Q: The target is the bacterial small ribosomal subunit protein uS5: MNLTADRRRKRDDFSEPYEERVIYINRVAKVVKGGKNLGFTAIVAVGDKAGRVGVGLGKAREVADAIKKGNEVARSNMKAYPLSDSGRTVPHSVETKYGATRIVLKPAAPGTGVIAGGVVRAILEALGVQDAITKVMGARTPVNVAYATIKALEEMEGLQEVSQRRGVPVERIKSVR

The starting design is a 63-residue minibinder: EDFEDAPFSKKEAVLIYKMSGYDRELFYEIVANAYKDQDIDKYLDLFEEAIEIAEEELEEENQ

Structure prediction before any mutation:
Amino acid sequence: MNLTADRRRKRDDFSEPYEERVIYINRVAKVVKGGKNLGFTAIVAVGDKAGRVGVGLGKAREVADAIKKGNEVARSNMKAYPLSDSGRTVPHSVETKYGATRIVLKPAAPGTGVIAGGVVRAILEALGVQDAITKVMGARTPVNVAYATIKALEEMEGLQEVSQRRGVPVERIKSVR
Amino acid sequence: EDFEDAPFSKKEAVLIYKMSGYDRELFYEIVANAYKDQDIDKYLDLFEEAIEIAEEELEEENQ
Repeated sequence: MNLTADRRRKRDDFSEPYEERVIYINRVAKVVKGGKNLGFTAIVAVGDKAGRVGVGLGKAREVADAIKKGNEVARSNMKAYPLSDSGRTVPHSVETKYGATRIVLKPAAPGTGVIAGGVVRAILEALGVQDAITKVMGARTPVNVAYATIKALEEMEGLQEVSQRRGVPVERIKSVR
Repeated sequence: EDFEDAPFSKKEAVLIYKMSGYDRELFYEIVANAYKDQDIDKYLDLFEEAIEIAEEELEEENQ
């Protein structure tokens, strides 16, 4: 529990319960008659620091609007992902490809911190991960890295996944639930 | 020859820094990508001022 960090999370009167992190902005230009037509794309990560995170891409003429749109998409994409029993790290190591990007996510001991580039770190911190070791190989465009991170999280196994892989009858899944 | 318009005003840079989670490393990764064909050192004062403004506003909100 980090009470000091909670106090530093306040910004304005907007009472959003989620952490919102911009992780990428790209300036786009389109040459039209009479000059250039500039715009922005932004990728935003939104998470609850308790095992849920989403990523969204927004496009607009102004950067603030691109961020706002990215936030909206990220919130609609939020999903829960398994964390370790302590809630501080990921459950196990995965290595995942997304296009030409390869990413490795590994659990880490308390106190390690999130060893990652900025994009991966922001997504994992929004998810609630406090300790992890990561590596990105191949294509390192921020868009691909963000989606590779999400794909790696989707491949994490909780107790339910282990049950299914061991051949426990389907009727014991959560819909038996 | 070179496109010299800054992609962000000082106000926008303050917003971006705050939205990065007050993370200097991530902030500079973001602005470096947006400025990819320009010399970011030309705008260093702008970005440092934005960080200072954002950090001062955060401290006022906490105390």

How does it sit?

A: Its first two helices lie against the target strand around Val22, Ile23 and Ile25. Helix 1 also reaches target Val63, Ala64 and Ile67, while helix 2 reaches target Gly118 and Arg121. All structures and rankings here come from computer prediction, with nothing measured in an experiment.

Q: Binder Ile16, in helix 1, rests on target Ile25. What does I16L do?

A: It ranks far lower than the start, and no reliable pose emerges. Leucine is just as large and greasy, so isoleucine's branching probably matters.

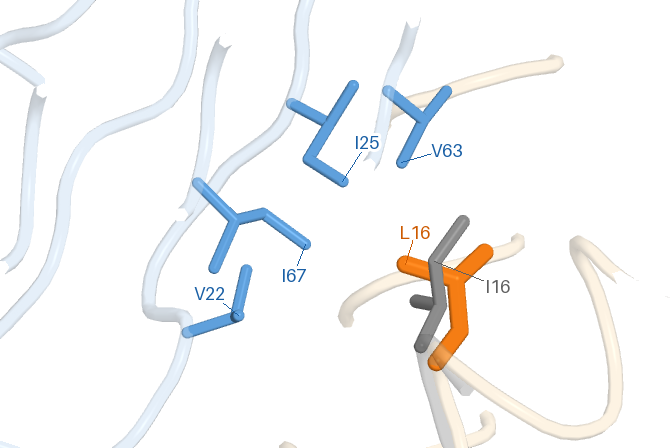
I16L near target Ile25 and Val63, with the old side chain gray, the new one orange and target residues blue. Each close-up shows one of several predicted models, with close polar atoms joined by dashes; the text counts only contacts that most of the models share.

Q: And trimming that side chain with I16A?

A: That ranks lower, with the binder's placement uncertain. Alanine may be too short to reach target Ile25, though why leucine fares worse is unclear.

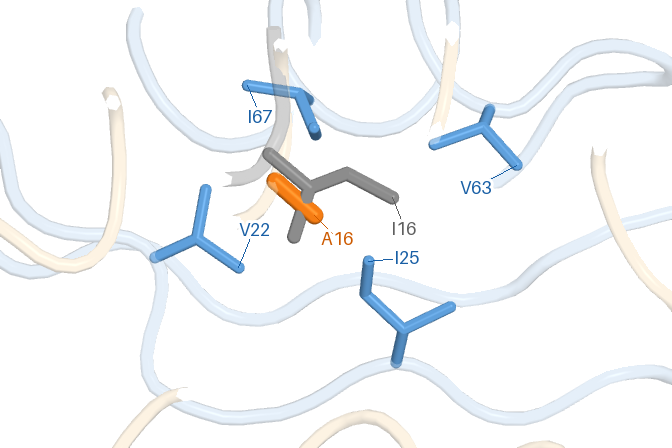
I16A near target Val22, Ile25 and Val63.

Q: Binder Leu58, in helix 3, has no lasting target contact. What about L58R?

A: The ranking is about level, and leucine stays. Arginine finds no steady partner either, which likely explains it.

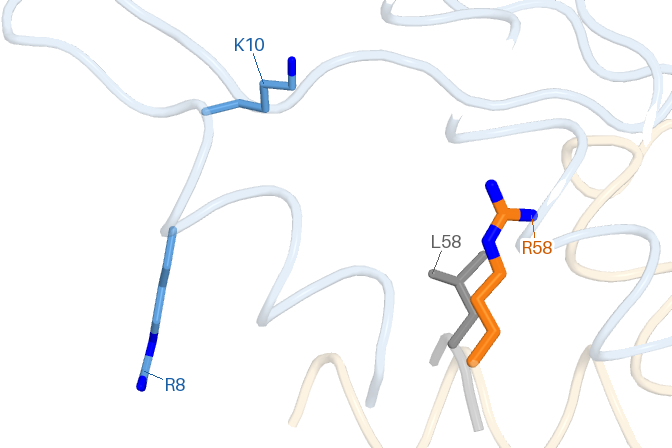
L58R with target Arg8 and Lys10.

Q: Binder Ser20, in helix 1, makes a backbone hydrogen bond to target Arg21. How does S20W fare?

A: Far lower, without a dependable pose. Tryptophan probably needs more room than this spot beside the strand offers.

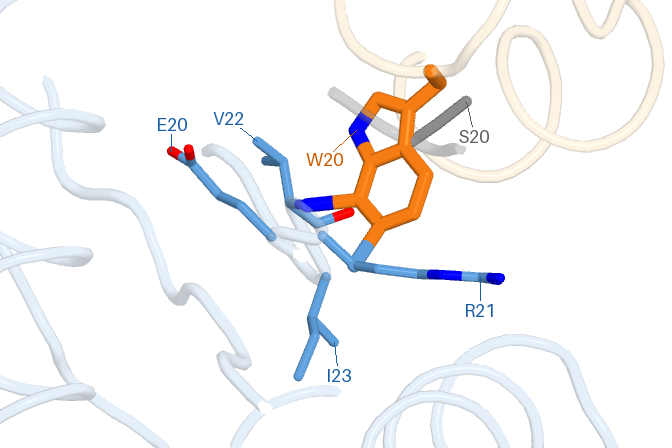
S20W beside target Arg21, Val22 and Ile23.

Q: What about L15I, where helix 1 meets target Ala64?

A: It ranks much the same and is not kept. Isoleucine only grazes target Ala64 and Ile67, suggesting that close packing here is not critical.

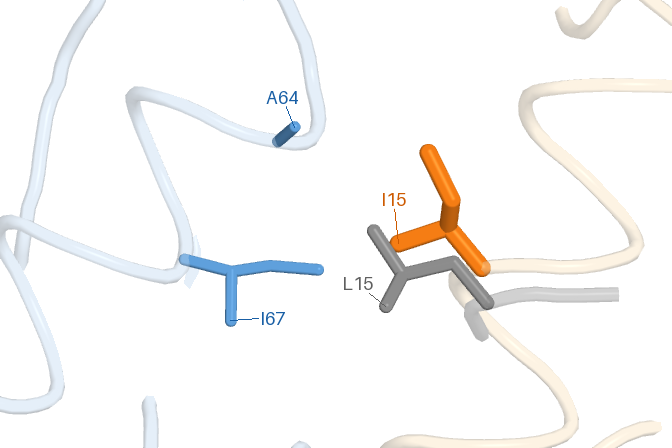
L15I near target Ala64 and Ile67.

Q: Binder Met19, in helix 1, touches target Val22 and Ile67, and hydrogen bonds to Val22 backbone to backbone. What does M19A do?

A: It ranks higher and becomes the working design. Alanine keeps the bond and the packing with target Val22, while the Ile67 contact drops away. A short side chain may let the helix settle more easily against the strand.

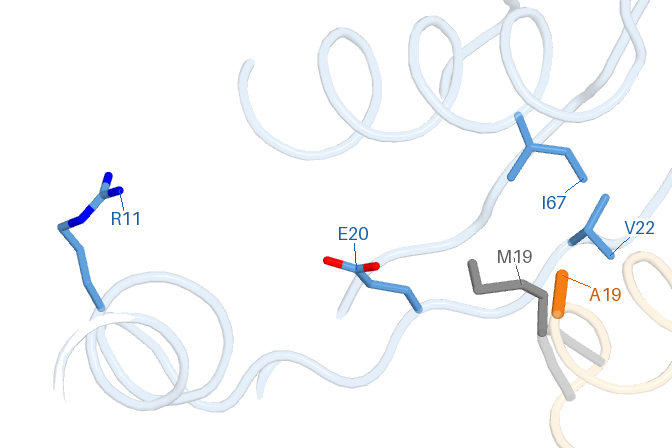
M19A near target Glu20, Val22 and Ile67.

Q: Binder Leu26, in helix 2, lies against target Ile23 and Gly118. And L26F?

A: This falls far below the working design. The ring adds contact with target Ala122, but the binder shifts, breaking salt bridges from its Asp23 to target Arg21 and its Glu25 to target Arg121. The bulk seems to push the binder out of position.

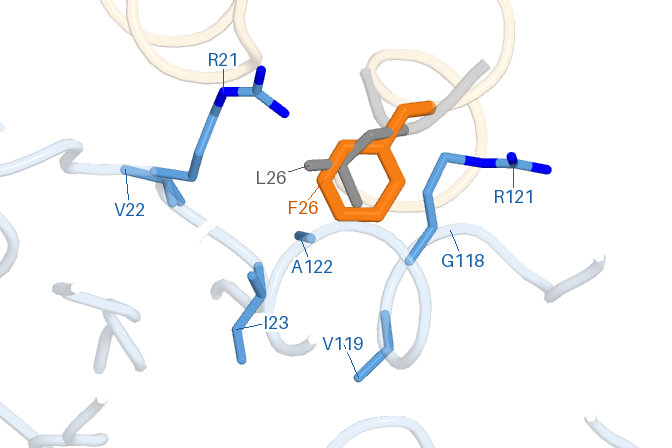
L26F among target Ile23, Gly118 and Ala122.

Q: Binder loop residues Pro7 and Lys36 have, respectively, a backbone hydrogen bond to target Arg27 and a faint contact with target Asn26. Ile30, in helix 2, covers target Val22, Ile23 and Ile25. What about P7D+I30L+K36Y?

A: Together they rank far lower and leave the pose in doubt. Reshaping Ile30 could spoil the hydrophobic fit, but no single substitution can be blamed.

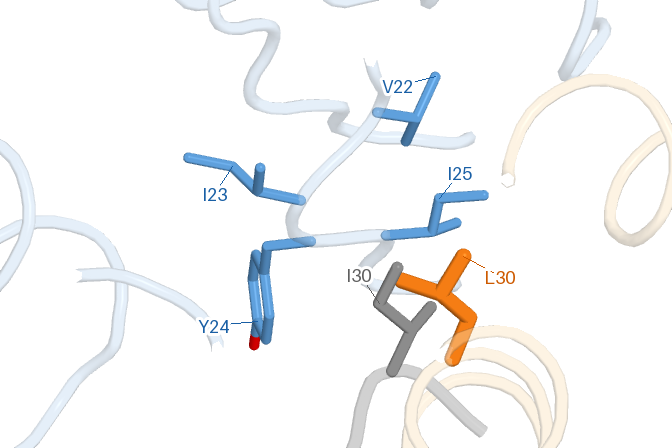
I30L against target Val22, Ile23 and Ile25.

Q: Binder Asn33, in helix 2, touches target Tyr24 and Pro142. How does N33Y do?

A: It ranks higher and joins M19A in the working design. Tyrosine has the same partners, and its aromatic face probably covers their rings better than a small amide does.

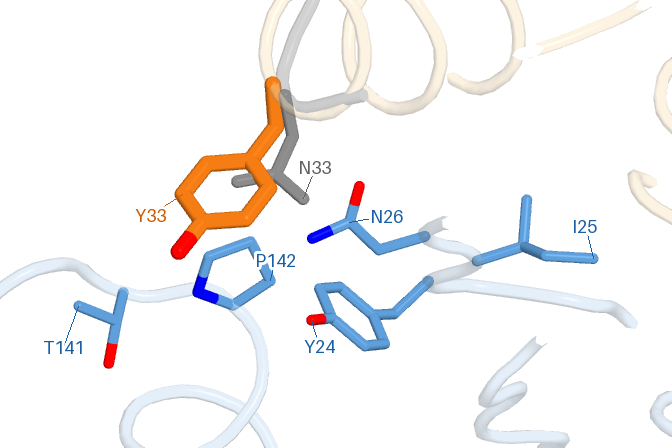
N33Y beside target Tyr24 and Pro142.

Q: Binder Phe8, in a loop, contacts target Ile25 and Phe40; Ile16 contacts target Ile25 and Val63; and Glu25, in helix 2, pairs with target Arg121. What follows from F8Y+I16G+E25K?

A: A far lower rank, and no trustworthy placement. Glycine removes packing and lysine puts like charges together, so either may contribute, as may the added hydroxyl.

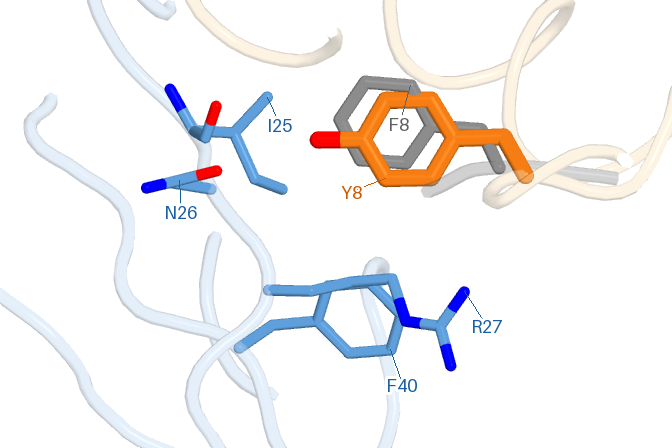
F8Y, laid onto the earlier pose, near target Ile25 and Phe40.

Q: Binder Ala19, Ser20 and, in helix 2, Glu29 hydrogen bond to target Val22, Arg21 and Gly118 respectively. What about A19M+S20D+E29Y?

A: This step ranks far lower, its pose unresolved. It reverses the helpful M19A, and tyrosine may forfeit glutamate's bond, but the effects cannot be separated.

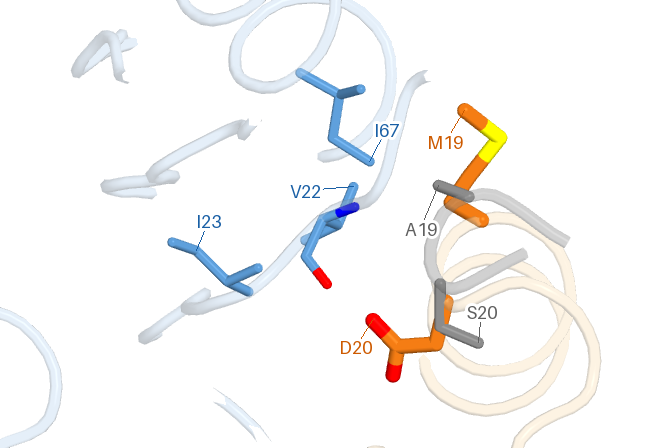
A19M+S20D near target Val22, Ile23 and Ile67.

Q: Binder Glu4, in a loop, brushes target Arg27, while Leu15 and Ala19 rest on target Ala64 and Val22. And E4F+L15F+A19G?

A: The rank is far lower. In a shifted pose, Phe4 meets target Arg27 and Val28, and Phe15 stays on target Ala64. Gly19 keeps the backbone bond to target Val22 but loses the packing. Glycine may also loosen the helix, though either new ring could share the blame.

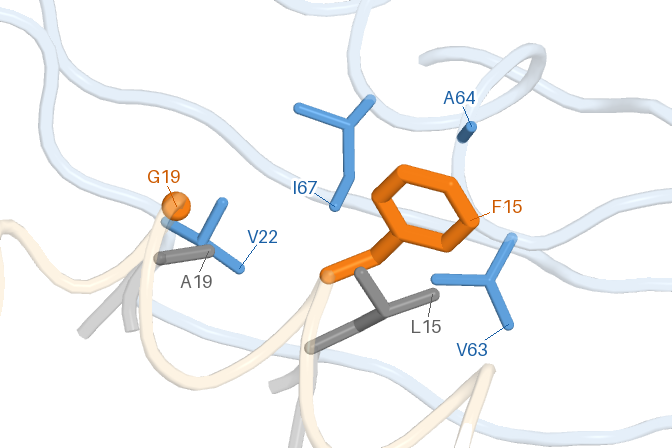
L15F+A19G near target Val22, Ala64 and Ile67.

Q: What if L26A shortens the binder leucine lying on target Ile23 and Gly118?

A: It ranks far lower, and the binder cannot be placed with confidence. Since phenylalanine also loses, this spot appears to suit a medium-sized hydrophobic side chain.

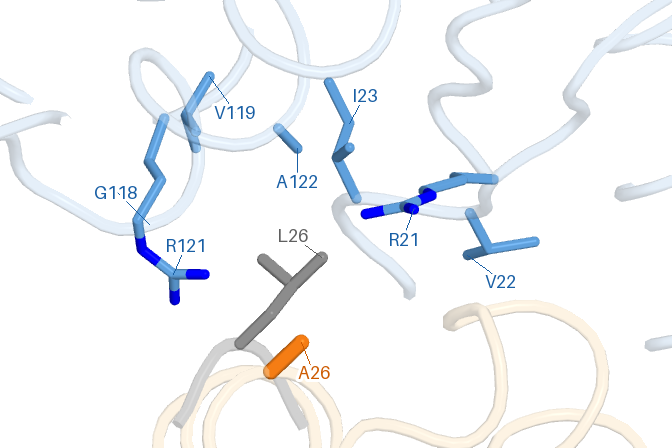
L26A among target Ile23, Gly118 and Val119.

Q: Binder Pro7 now skims target Arg27 and Phe40, Phe8 sits on target Ile25 and Phe40, and Glu25 pairs with target Arg121. What does P7Y+F8R+E25L give?

A: A design ranking far lower, with no clear pose. Giving up both aromatic packing and a salt bridge is a plausible cause, though neither is isolated.

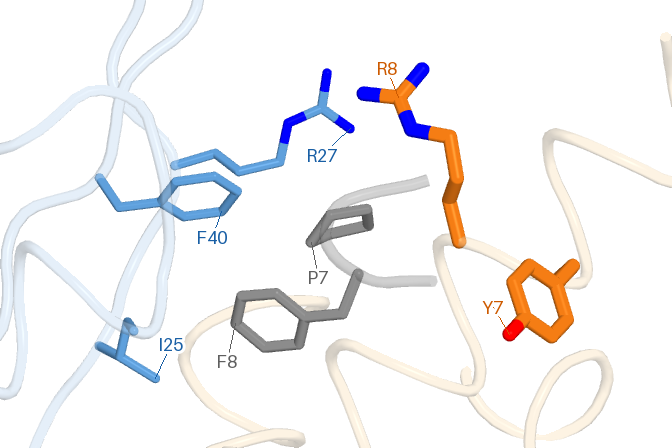
P7Y+F8R, laid onto the earlier pose, near target Ile25, Arg27 and Phe40.

Q: Binder Glu1 in a loop, Ala13 in helix 1 and Ala32 in helix 2 all lack steady target contacts. What about E1H+A13M+A32S?

A: It ranks higher, and all three enter the working design. None holds the target steadily, but binder Leu26 now touches target Val119, whose backbone also bonds to binder Glu29. The effect seems indirect, and the contacts do not reveal which substitution is responsible.

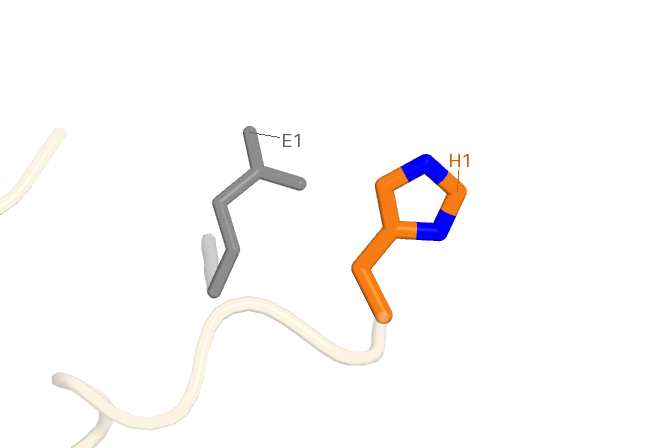
E1H, with the old binder laid onto the new pose and no target residue close enough to draw.

Q: How does S20V fare, at the binder serine whose backbone bonds to target Arg21?

A: It lands far lower. Valine keeps that bond and touches target Val22, but binder Ile16, Ala19 and Leu26 lose target Val63, Ile67 and Val119 respectively, while other contacts form. Along with S20W, this suggests that extra bulk here unsettles the surrounding fit.

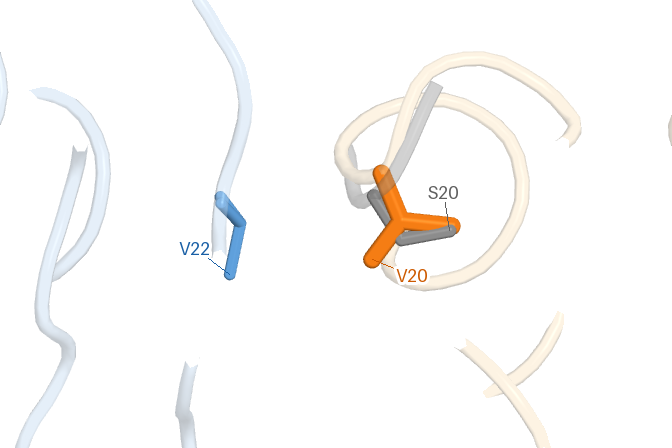
S20V beside target Val22.

Q: Binder Tyr33 now lies on target Tyr24, Thr141 and Pro142. What does Y33T do?

A: It ranks lower. Threonine hardly reaches target Tyr24 and Pro142, and binder Leu26 loses target Val119. As with asparagine, a small side chain probably leaves this patch poorly covered.

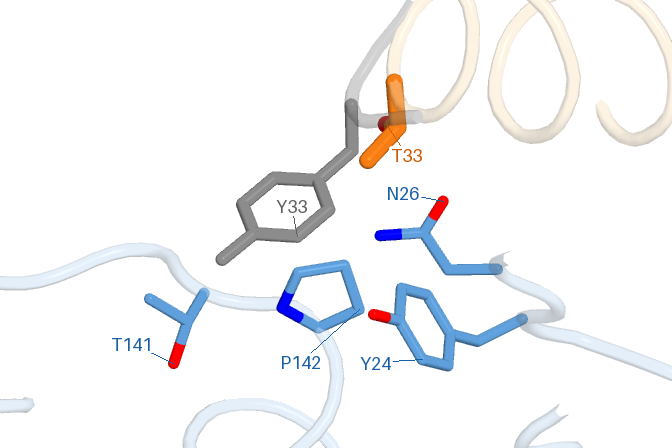
Y33T near target Tyr24, Thr141 and Pro142.

Q: Binder Ala19 now touches target Val22 and Ile67, with its backbone bond intact. And A19R?

A: Far lower in rank. Arginine retains those contacts and adds a salt bridge to target Glu20, so the contacts do not explain the drop. Like methionine, it may simply be too long.

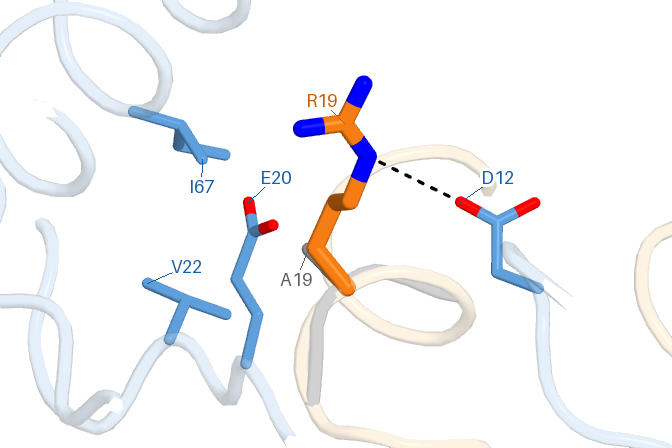
A19R, with the old binder laid onto the new pose, near target Glu20, Val22 and Ile67.

Q: Binder Glu29 hydrogen bonds to the backbone of target Gly118 and Val119. What about E29P?

A: This step ranks far lower. Proline makes no lasting target contact, and packing rearranges elsewhere. The lost bonds probably matter, and proline may also distort helix 2.

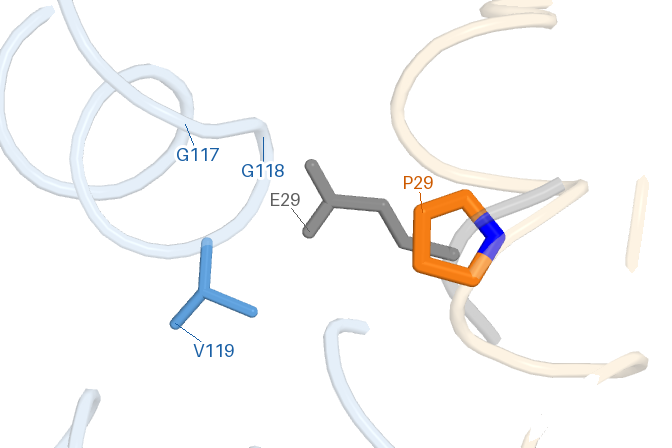
E29P near target Gly117, Gly118 and Val119.

Q: Which design is best overall?

A: The one carrying E1H+A13M+M19A+A32S+N33Y, which ranks far higher than the start and has a confidently predicted interface: HDFEDAPFSKKEMVLIYKASGYDRELFYEIVSYAYKDQDIDKYLDLFEEAIEIAEEELEEENQ

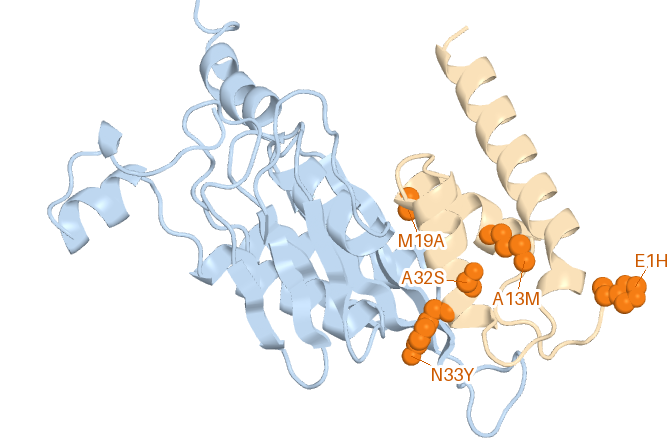
The final complex, with the target pale blue, the binder pale orange and side chains that differ from the start as orange spheres.

Q: What does this target want from a binder?

A: The predictions favor closely fitted hydrophobic side chains along target Val22, Ile23 and Ile25, notably isoleucine at binder position 16 and leucine at 26. Binder Phe8 and Ile30 also pack there, though they change only alongside other substitutions. Small residues, Ala19 and Ser20, suit the place where the binder's backbone bonds to the strand, and an aromatic ring at 33 suits target Tyr24 and Pro142.

Acidic binder residues complete the modelled interface: Glu29 meets the backbone of target Gly118 and Val119, Asp23 pairs with target Arg21 and Arg121, and Glu25 also pairs with the latter. The predictions disfavor bulk at binder positions 19 and 20, reshaping at 16 or 26, and proline at 29. An added contact is no gain in itself, especially when it disturbs the fit around it.